The target is FlbT, a repressor of flagellar biosynthesis from Hyphomicrobiales bacteria.

Target sequence: MNISLRRGERIFINGAVLRVDRKVCLELLNDVTFLLESHVMQAESATTPLKRLYFVIQTMLMSPNDCETALQLCREMFVSLGGSAHDRRIMDGLRTAVQNIEDKKMFEALKTVRGLFPIEAELIAVNAEGAREVA

The site is mostly helical. Its hydrophobic residues include F55, M62 and L73, alongside polar T59, S63 and T69 and charged R52, D66 and E76. Strands contribute F12 and V17.

The binder is a helical miniprotein of 90 residues, starting as: SRRSRIRKERLVRRLKRIAKRLLRSDNPYFVRSILKLLIAILEDYGHKSPRIQRRKKKLKRLLDSSEINARSSRKFVEFFEEILEEIRRE

This is the structural model for those sequences.
């Protein structure tokens, strides 16, 4: 798998934060989890509870020395989501994400939460359609 | 309602604690990122107050355009806490 980085772009890979000083092409010779800076979720895009959770988890990868503060915010978000989530797929995914974070597997936690985004979108769309049909 | 007001007051208290903990960080990227998220969490509050909406927008613009250091971080956290208090009183 080939990754192109522009001068000054950062990549977050296996806990390392790398910045290139010129345009480079990286070839990944095995399966690894990475986060390109261009694909980082911006705060403005964190418009749903699960996207906000994703955003906080990604800050642990991008600012590893600040994990304690980010982890406290995550815990509050998990409690809030657990108290309001009624879909079993969401609840199971949240439980898995909590275990991943406790095991210090932040990349796996991000993947788990990202996998819940389509489910969250489906639930939001169903609720919006129900409200419009009733009106 | 009384339940809605209690939930709002709990949220305000929790967000104040998190914002104060940000002052322990010397990473300007982290401070900027978390403050922006905290402002976004408040998007459902203060709808009836143009002043609160203007102050949220102003803080967001300052975060986008300013250097983050120990001094400015304290000022931004204080600004965020003032907005939280205005929301609590509403």
């Amino acid at each position: 798998m080939n990754i192109s980085l522009r001068r000054g772009e950062r990549i977050f890979i296996n806990g390392a934060v790398l910045r290139v000083d010129r345009k480079v092409c990286l070839e990944l010779l095995n399966d690894v989890t990475f986060l390109l800076e261009s694909h980082v979720m911006q705060a403005e895009s964190a418009t749903t509870p699960l996207k906000r959770l994703y955003f906080v988890i990604q800050t642990m990868l991008m600012s590893p020395n600040d994990c304690e503060t980010a982890l406290q915010l995550c815990r509050e978000m998990f409690v809030s989501l657990g108290g309001s989530a009624h879909d079993r797929r969401i609840m199971d995914g949240l439980r898995t994400a909590v275990q991943n974070i406790e095991d210090k597997k932040m990349f796996e936690a991000l993947k788990t939460v990202r996998g819940l985004f389509p489910i969250e979108a489906e639930l939001i769309a169903v609720n919006a359609e129900g409200a419009r049909e009733v009106a | 309602s009384r339940r809605s007001r209690i939930r709002k007051e709990r949220l305000v208290r929790r967000l104040k604690r998190i914002a104060k903990r940000l002052l322990r960080s010397d990473n300007p990227y982290f401070v900027r990122s978390i403050l922006k998220l905290l402002i976004a969490i408040l998007e459902d509050y203060g709808h009836k107050s143009p002043r609160i909406q203007r102050r949220k927008k102003k803080l967001k613009r300052l975060l986008d355009s300013s250097e983050i250091n120990a001094r400015s971080s304290r000022k931004f956290v204080e600004f965020f806490e003032e907005i939280l208090e205005e929301i609590r009183r509403e």

All structures and outcomes here are computed predictions, untested at the bench. Each round makes replacements in the template, the best design so far, and is judged against it.

## Round 1: L37Q

What happens when L37Q makes a leucine in the binder's second helix polar? Predicted binding stays about the same, and the template stands. Leucine rests against target R52 and F55, while glutamine lies against F55 and V56, suggesting that either can cover this patch.

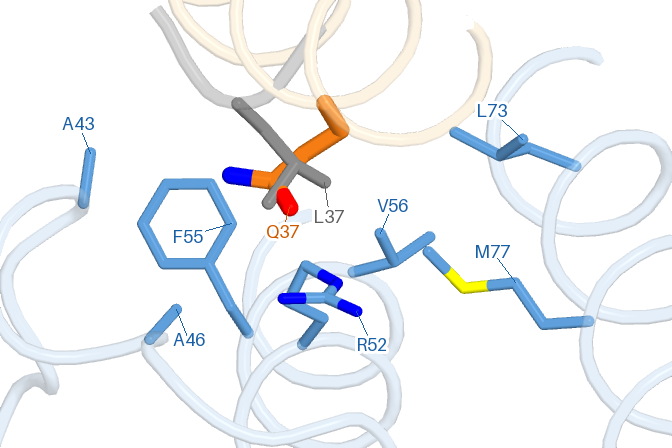
L37Q, with the old side chain gray, the new one orange, and target residues including R52, F55 and V56 blue. Each close-up shows one of several predicted models, with close polar atoms joined by dashes; the text follows the consensus of the predictions, so the two can differ.

## Round 2: I34V/E43A

Does shortening two second-helix side chains with I34V/E43A matter? The pair leaves predicted binding essentially level and is not kept. Valine only grazes target L73, where isoleucine sits snugly. Alanine brushes target R52, whereas the glutamate has no lasting partner.

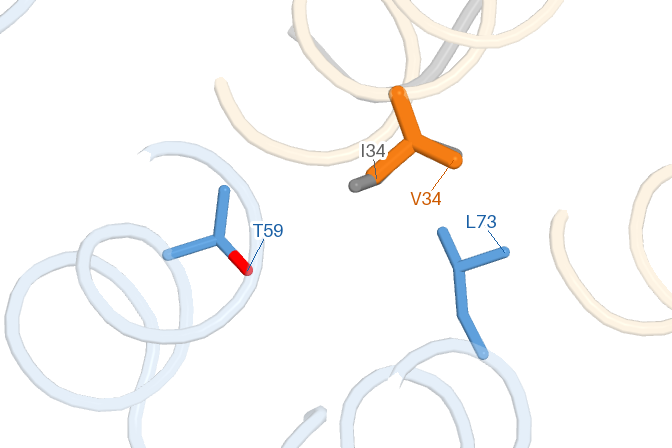
I34V beside target T59 and L73.

## Round 3: S25Y

How does a binder loop take the aromatic ring of S25Y? It is predicted to diminish binding sharply. Serine hydrogen-bonds to target D66, and the variant cannot be placed reliably on the target. Tyrosine also has a hydroxyl, but perhaps holds it too far out.

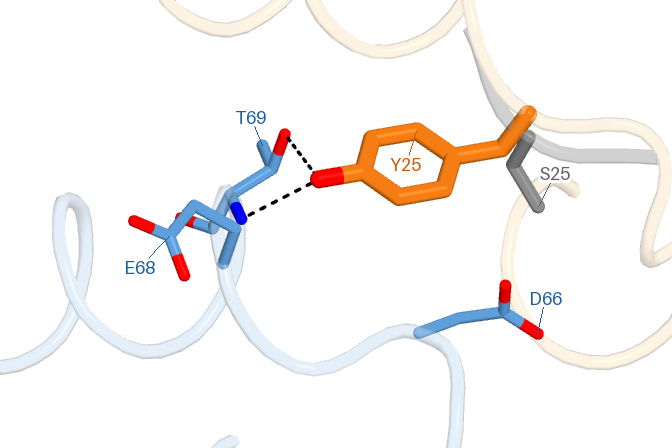
S25Y with target D66, E68 and T69.

## Round 4: I41E

What about putting an acid in the second helix with I41E? This is predicted to boost binding, and the variant becomes the template. Isoleucine only skims target R52 and M77, and glutamate finds no stable partner, so the benefit may be indirect.

Binder N27 gains a hydrogen bond to the backbone of target M62 and nestles against S63, while binder R21 meets target T69. Binder Y29 and F30 lose touch with target M62 and A70, respectively.

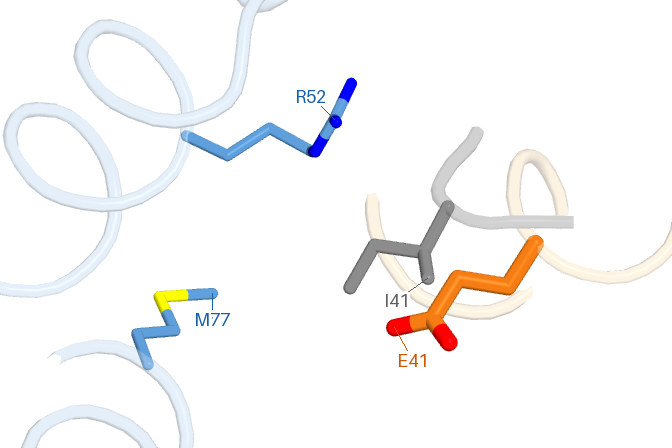
I41E near target R52 and M77.

## Round 5: N27R/Y29H

What does N27R/Y29H do where the loop enters the second helix? It is expected to diminish binding greatly, leaving no dependable bound arrangement. In the template, N27 hydrogen-bonds to target M62 and S63, and Y29 leans on target V17. Arginine may be too long for those bonds, though either replacement could be responsible.

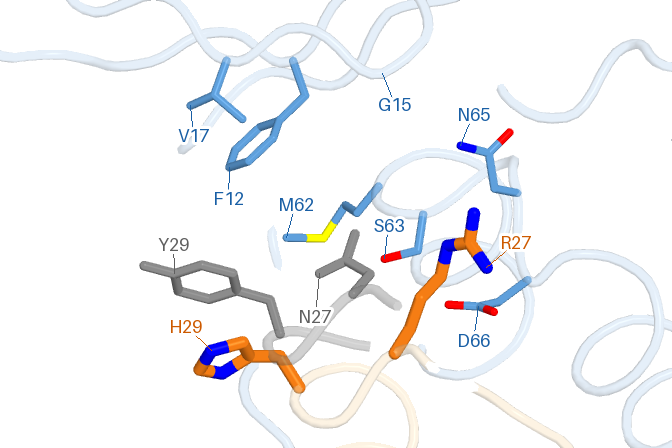
N27R/Y29H with target F12, V17, M62 and S63.

## Round 6: S33W

Suppose S33W enlarges a small residue in the second helix: what follows? The prediction is diminished binding. Serine touches target F55, while tryptophan also reaches F12, T59 and M62. However, binder N27 loses its bond to the M62 backbone and its fit against S63, so the ring may displace more useful contacts.

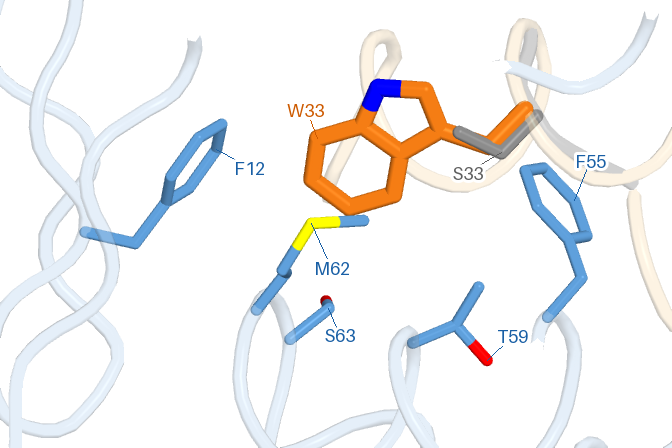
S33W among target F12, F55, T59 and M62.

## Round 7: N27L/F30Y

How does N27L/F30Y fare, removing a loop amide and adding a hydroxyl in the second helix? It is predicted to diminish binding severely, with no trustworthy placement. Leucine cannot make asparagine's side-chain hydrogen bonds, and tyrosine may crowd the place F30 occupies among target T59, S63, D66 and T69. The two effects cannot be separated.

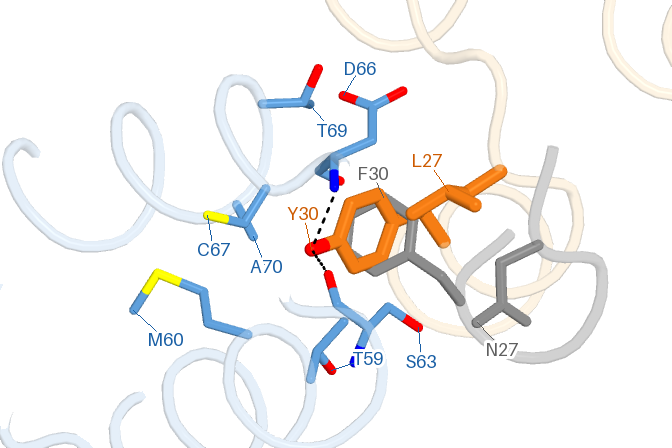
N27L/F30Y with target T59, S63, D66 and T69.

## Round 8: A40G

Does A40G, removing a methyl group from the second helix, make a difference? Modelled binding hardly moves, and alanine stays. Neither residue holds a lasting contact with the target.

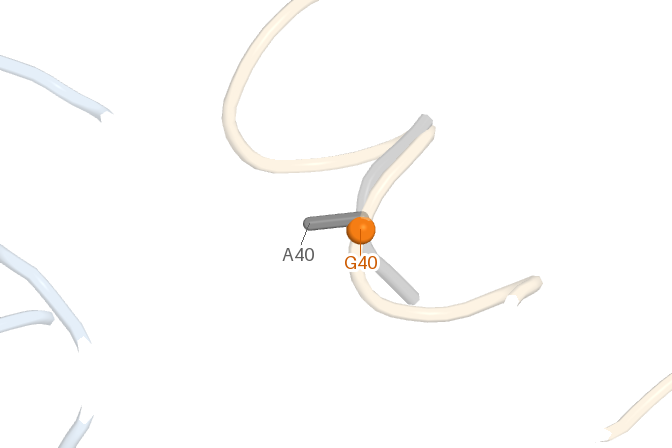
A40G, with no target residue close enough to draw.

## Round 9: L11Q/R17E

What comes of a new amide and a reversed charge in the first helix, L11Q/R17E? Together they are predicted to boost binding, and both join I41E in the template. Position 11 engages the target neither before nor after. R17 grazes target E76, while E17 has no steady partner. Elsewhere, binder Y29 regains target M62.

The local contacts do not explain the gain, and neither replacement can be credited alone.

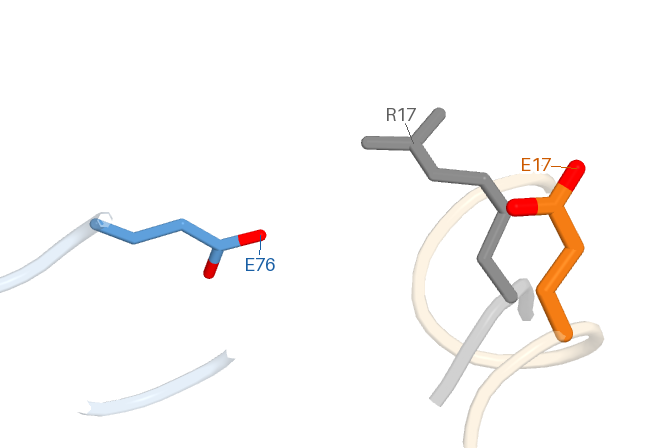
R17E near target E76.

## Round 10: I34M

How does the longer, unbranched side chain of I34M suit the second helix? It diminishes predicted binding. Isoleucine now touches both target T59 and L73, but methionine keeps only L73. Since valine was tolerated earlier, a compact, branched shape may fit best.

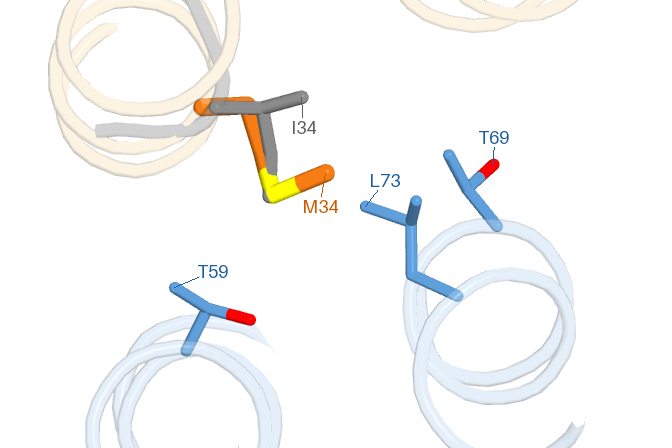
I34M beside target T59, T69 and L73.

## Round 11: F30K/S33T

What if F30K/S33T alters neighbouring turns of that helix? The pair is predicted to diminish binding steeply, and its position on the target becomes uncertain. Lysine puts a flexible, charged chain in place of the ring lying against target T59, S63, D66 and T69. That seems the likelier cause, although threonine's added bulk near target F55 may contribute.

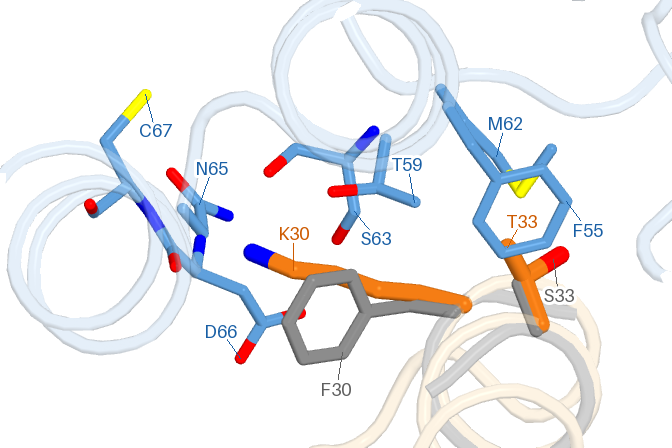
F30K/S33T laid onto the template's pose, with target F55, T59, S63 and D66.

## Round 12: Y29E/K36L

Where does Y29E/K36L, also in the second helix, lead? To much diminished predicted binding. Tyrosine covers target F12, V17 and M62, a hydrophobic patch that glutamate fails to engage. Leucine retains lysine's contact with target A43, so suspicion falls on Y29E, without proof.

Binder R21 gains packing against target Q72, but binder N27 loses part of its hold on target M62 and S63, and binder I34 leaves target T59.

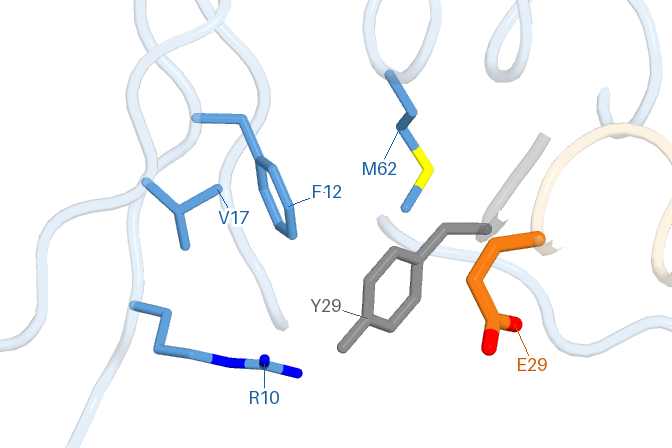
Y29E with target R10, F12, V17 and M62.

## Round 13: Y29D/F30Y

And if Y29D/F30Y changes the adjacent aromatic residues together? This is predicted to diminish binding heavily, and no convincing complex emerges. Aspartate seems poorly suited to the target's F12, V17 and M62 patch. F30Y again appears in a losing pair, but its own share is unknown.

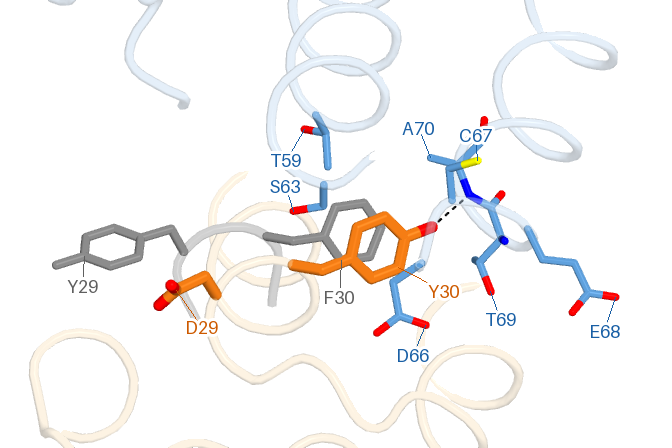
Y29D/F30Y with target T59, S63, D66 and T69.

## Round 14: A40G

Does A40G behave differently now that the template carries L11Q/R17E? Predicted binding is again about unchanged, and the replacement is dropped. With either alanine or glycine, this position has no steady role at the interface.

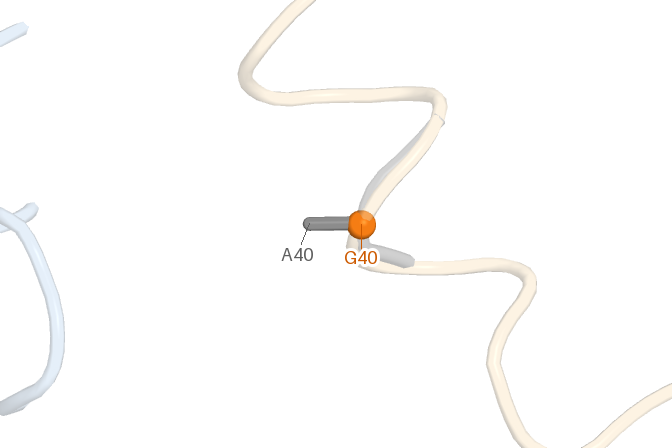
A40G, without any target residue near enough to show.

## Round 15: I34Y/S66Q

What does I34Y/S66Q bring to the second helix and a later loop? Binding is predicted to diminish markedly. Tyrosine keeps target L73, meets T69 and A70, and hydrogen-bonds to the T69 backbone, but gives up T59. Binder Y29 also loses target M62.

Binder position 66 has no lasting target contact in either form, so the large ring plausibly shifts the helix out of place.

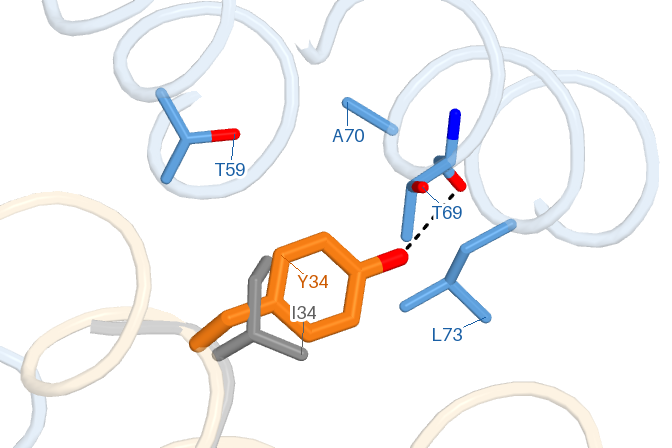
I34Y among target T59, T69, A70 and L73.

## Round 16: R21Y/K36R

How about one replacement in each of the first two helices, R21Y/K36R? Expected binding is greatly diminished, with no reliable bound structure. Binder R21 lies along target T69 and hydrogen-bonds to Q72, a dual role that a rigid ring may not fill. K36R preserves the charge beside target A43, but could share the blame.

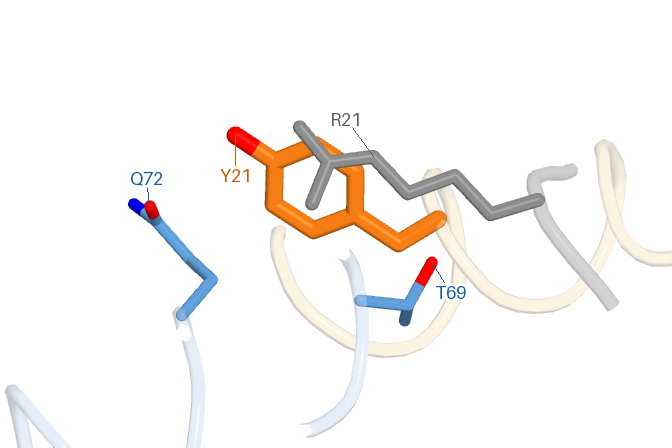
R21Y with target T69 and Q72.

## Round 17: I18M

What is the effect of I18M, swapping hydrophobic residues in the first helix? It is predicted to diminish binding by a wide margin. Isoleucine only brushes target T69 and L73. Methionine settles against L73, and binder F30 gains target A70.

Yet hydrogen bonds vanish from binder R21 to target Q72 and from binder N27 to the target's M62 backbone. These losses apparently outweigh both the added packing and the relief of repulsion between binder D26 and target D66.

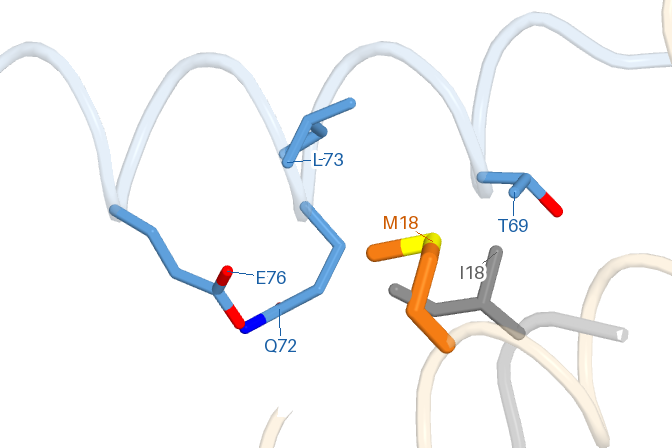
I18M with target T69, Q72, L73 and E76.

## What the target favors

The best design is the template from round 9, carrying L11Q/R17E/I41E. Together these replacements are predicted to boost binding greatly over the start.

Final sequence: SRRSRIRKERQVRRLKEIAKRLLRSDNPYFVRSILKLLIAELEDYGHKSPRIQRRKKKLKRLLDSSEINARSSRKFVEFFEEILEEIRRE

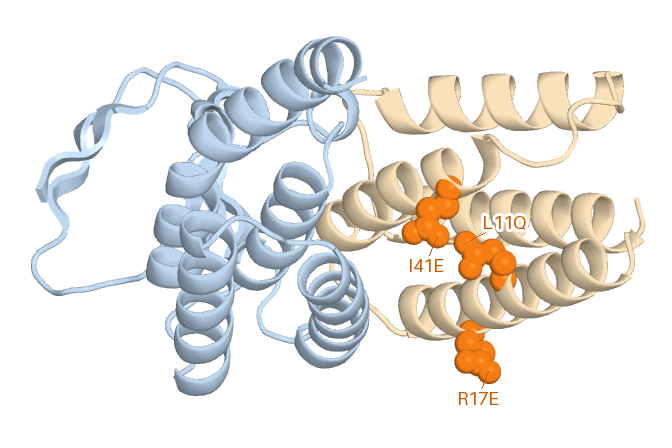
The final complex, with the target pale blue, the binder pale orange, and side chains that differ from the start as orange spheres.

The modelled interface rests mainly on the binder's second helix and the preceding loop. The predictions favor an aromatic Y29 against target F12, V17 and M62, and F30 against target T59, S63, D66 and T69. They also favor a small residue at binder position 33 beside target F55, and a compact, branched one at 34 beside target T59 and L73. Binder position 37 accepts leucine or glutamine.

Around this core, they favor keeping the short polar S25 and N27 for hydrogen bonds to target D66, S63 and the M62 backbone. In the first helix, R21 reaches target Q72, and R14 forms a salt bridge with target E76.

The predicted gains come with polar or acidic replacements at positions that scarcely meet the target. Within the interface, the predictions favor avoiding charge at binder positions 29 and 30, though that evidence comes from paired replacements. They also favor avoiding longer or bulkier side chains at 18, 25, 33 and 34, even when these make new contacts.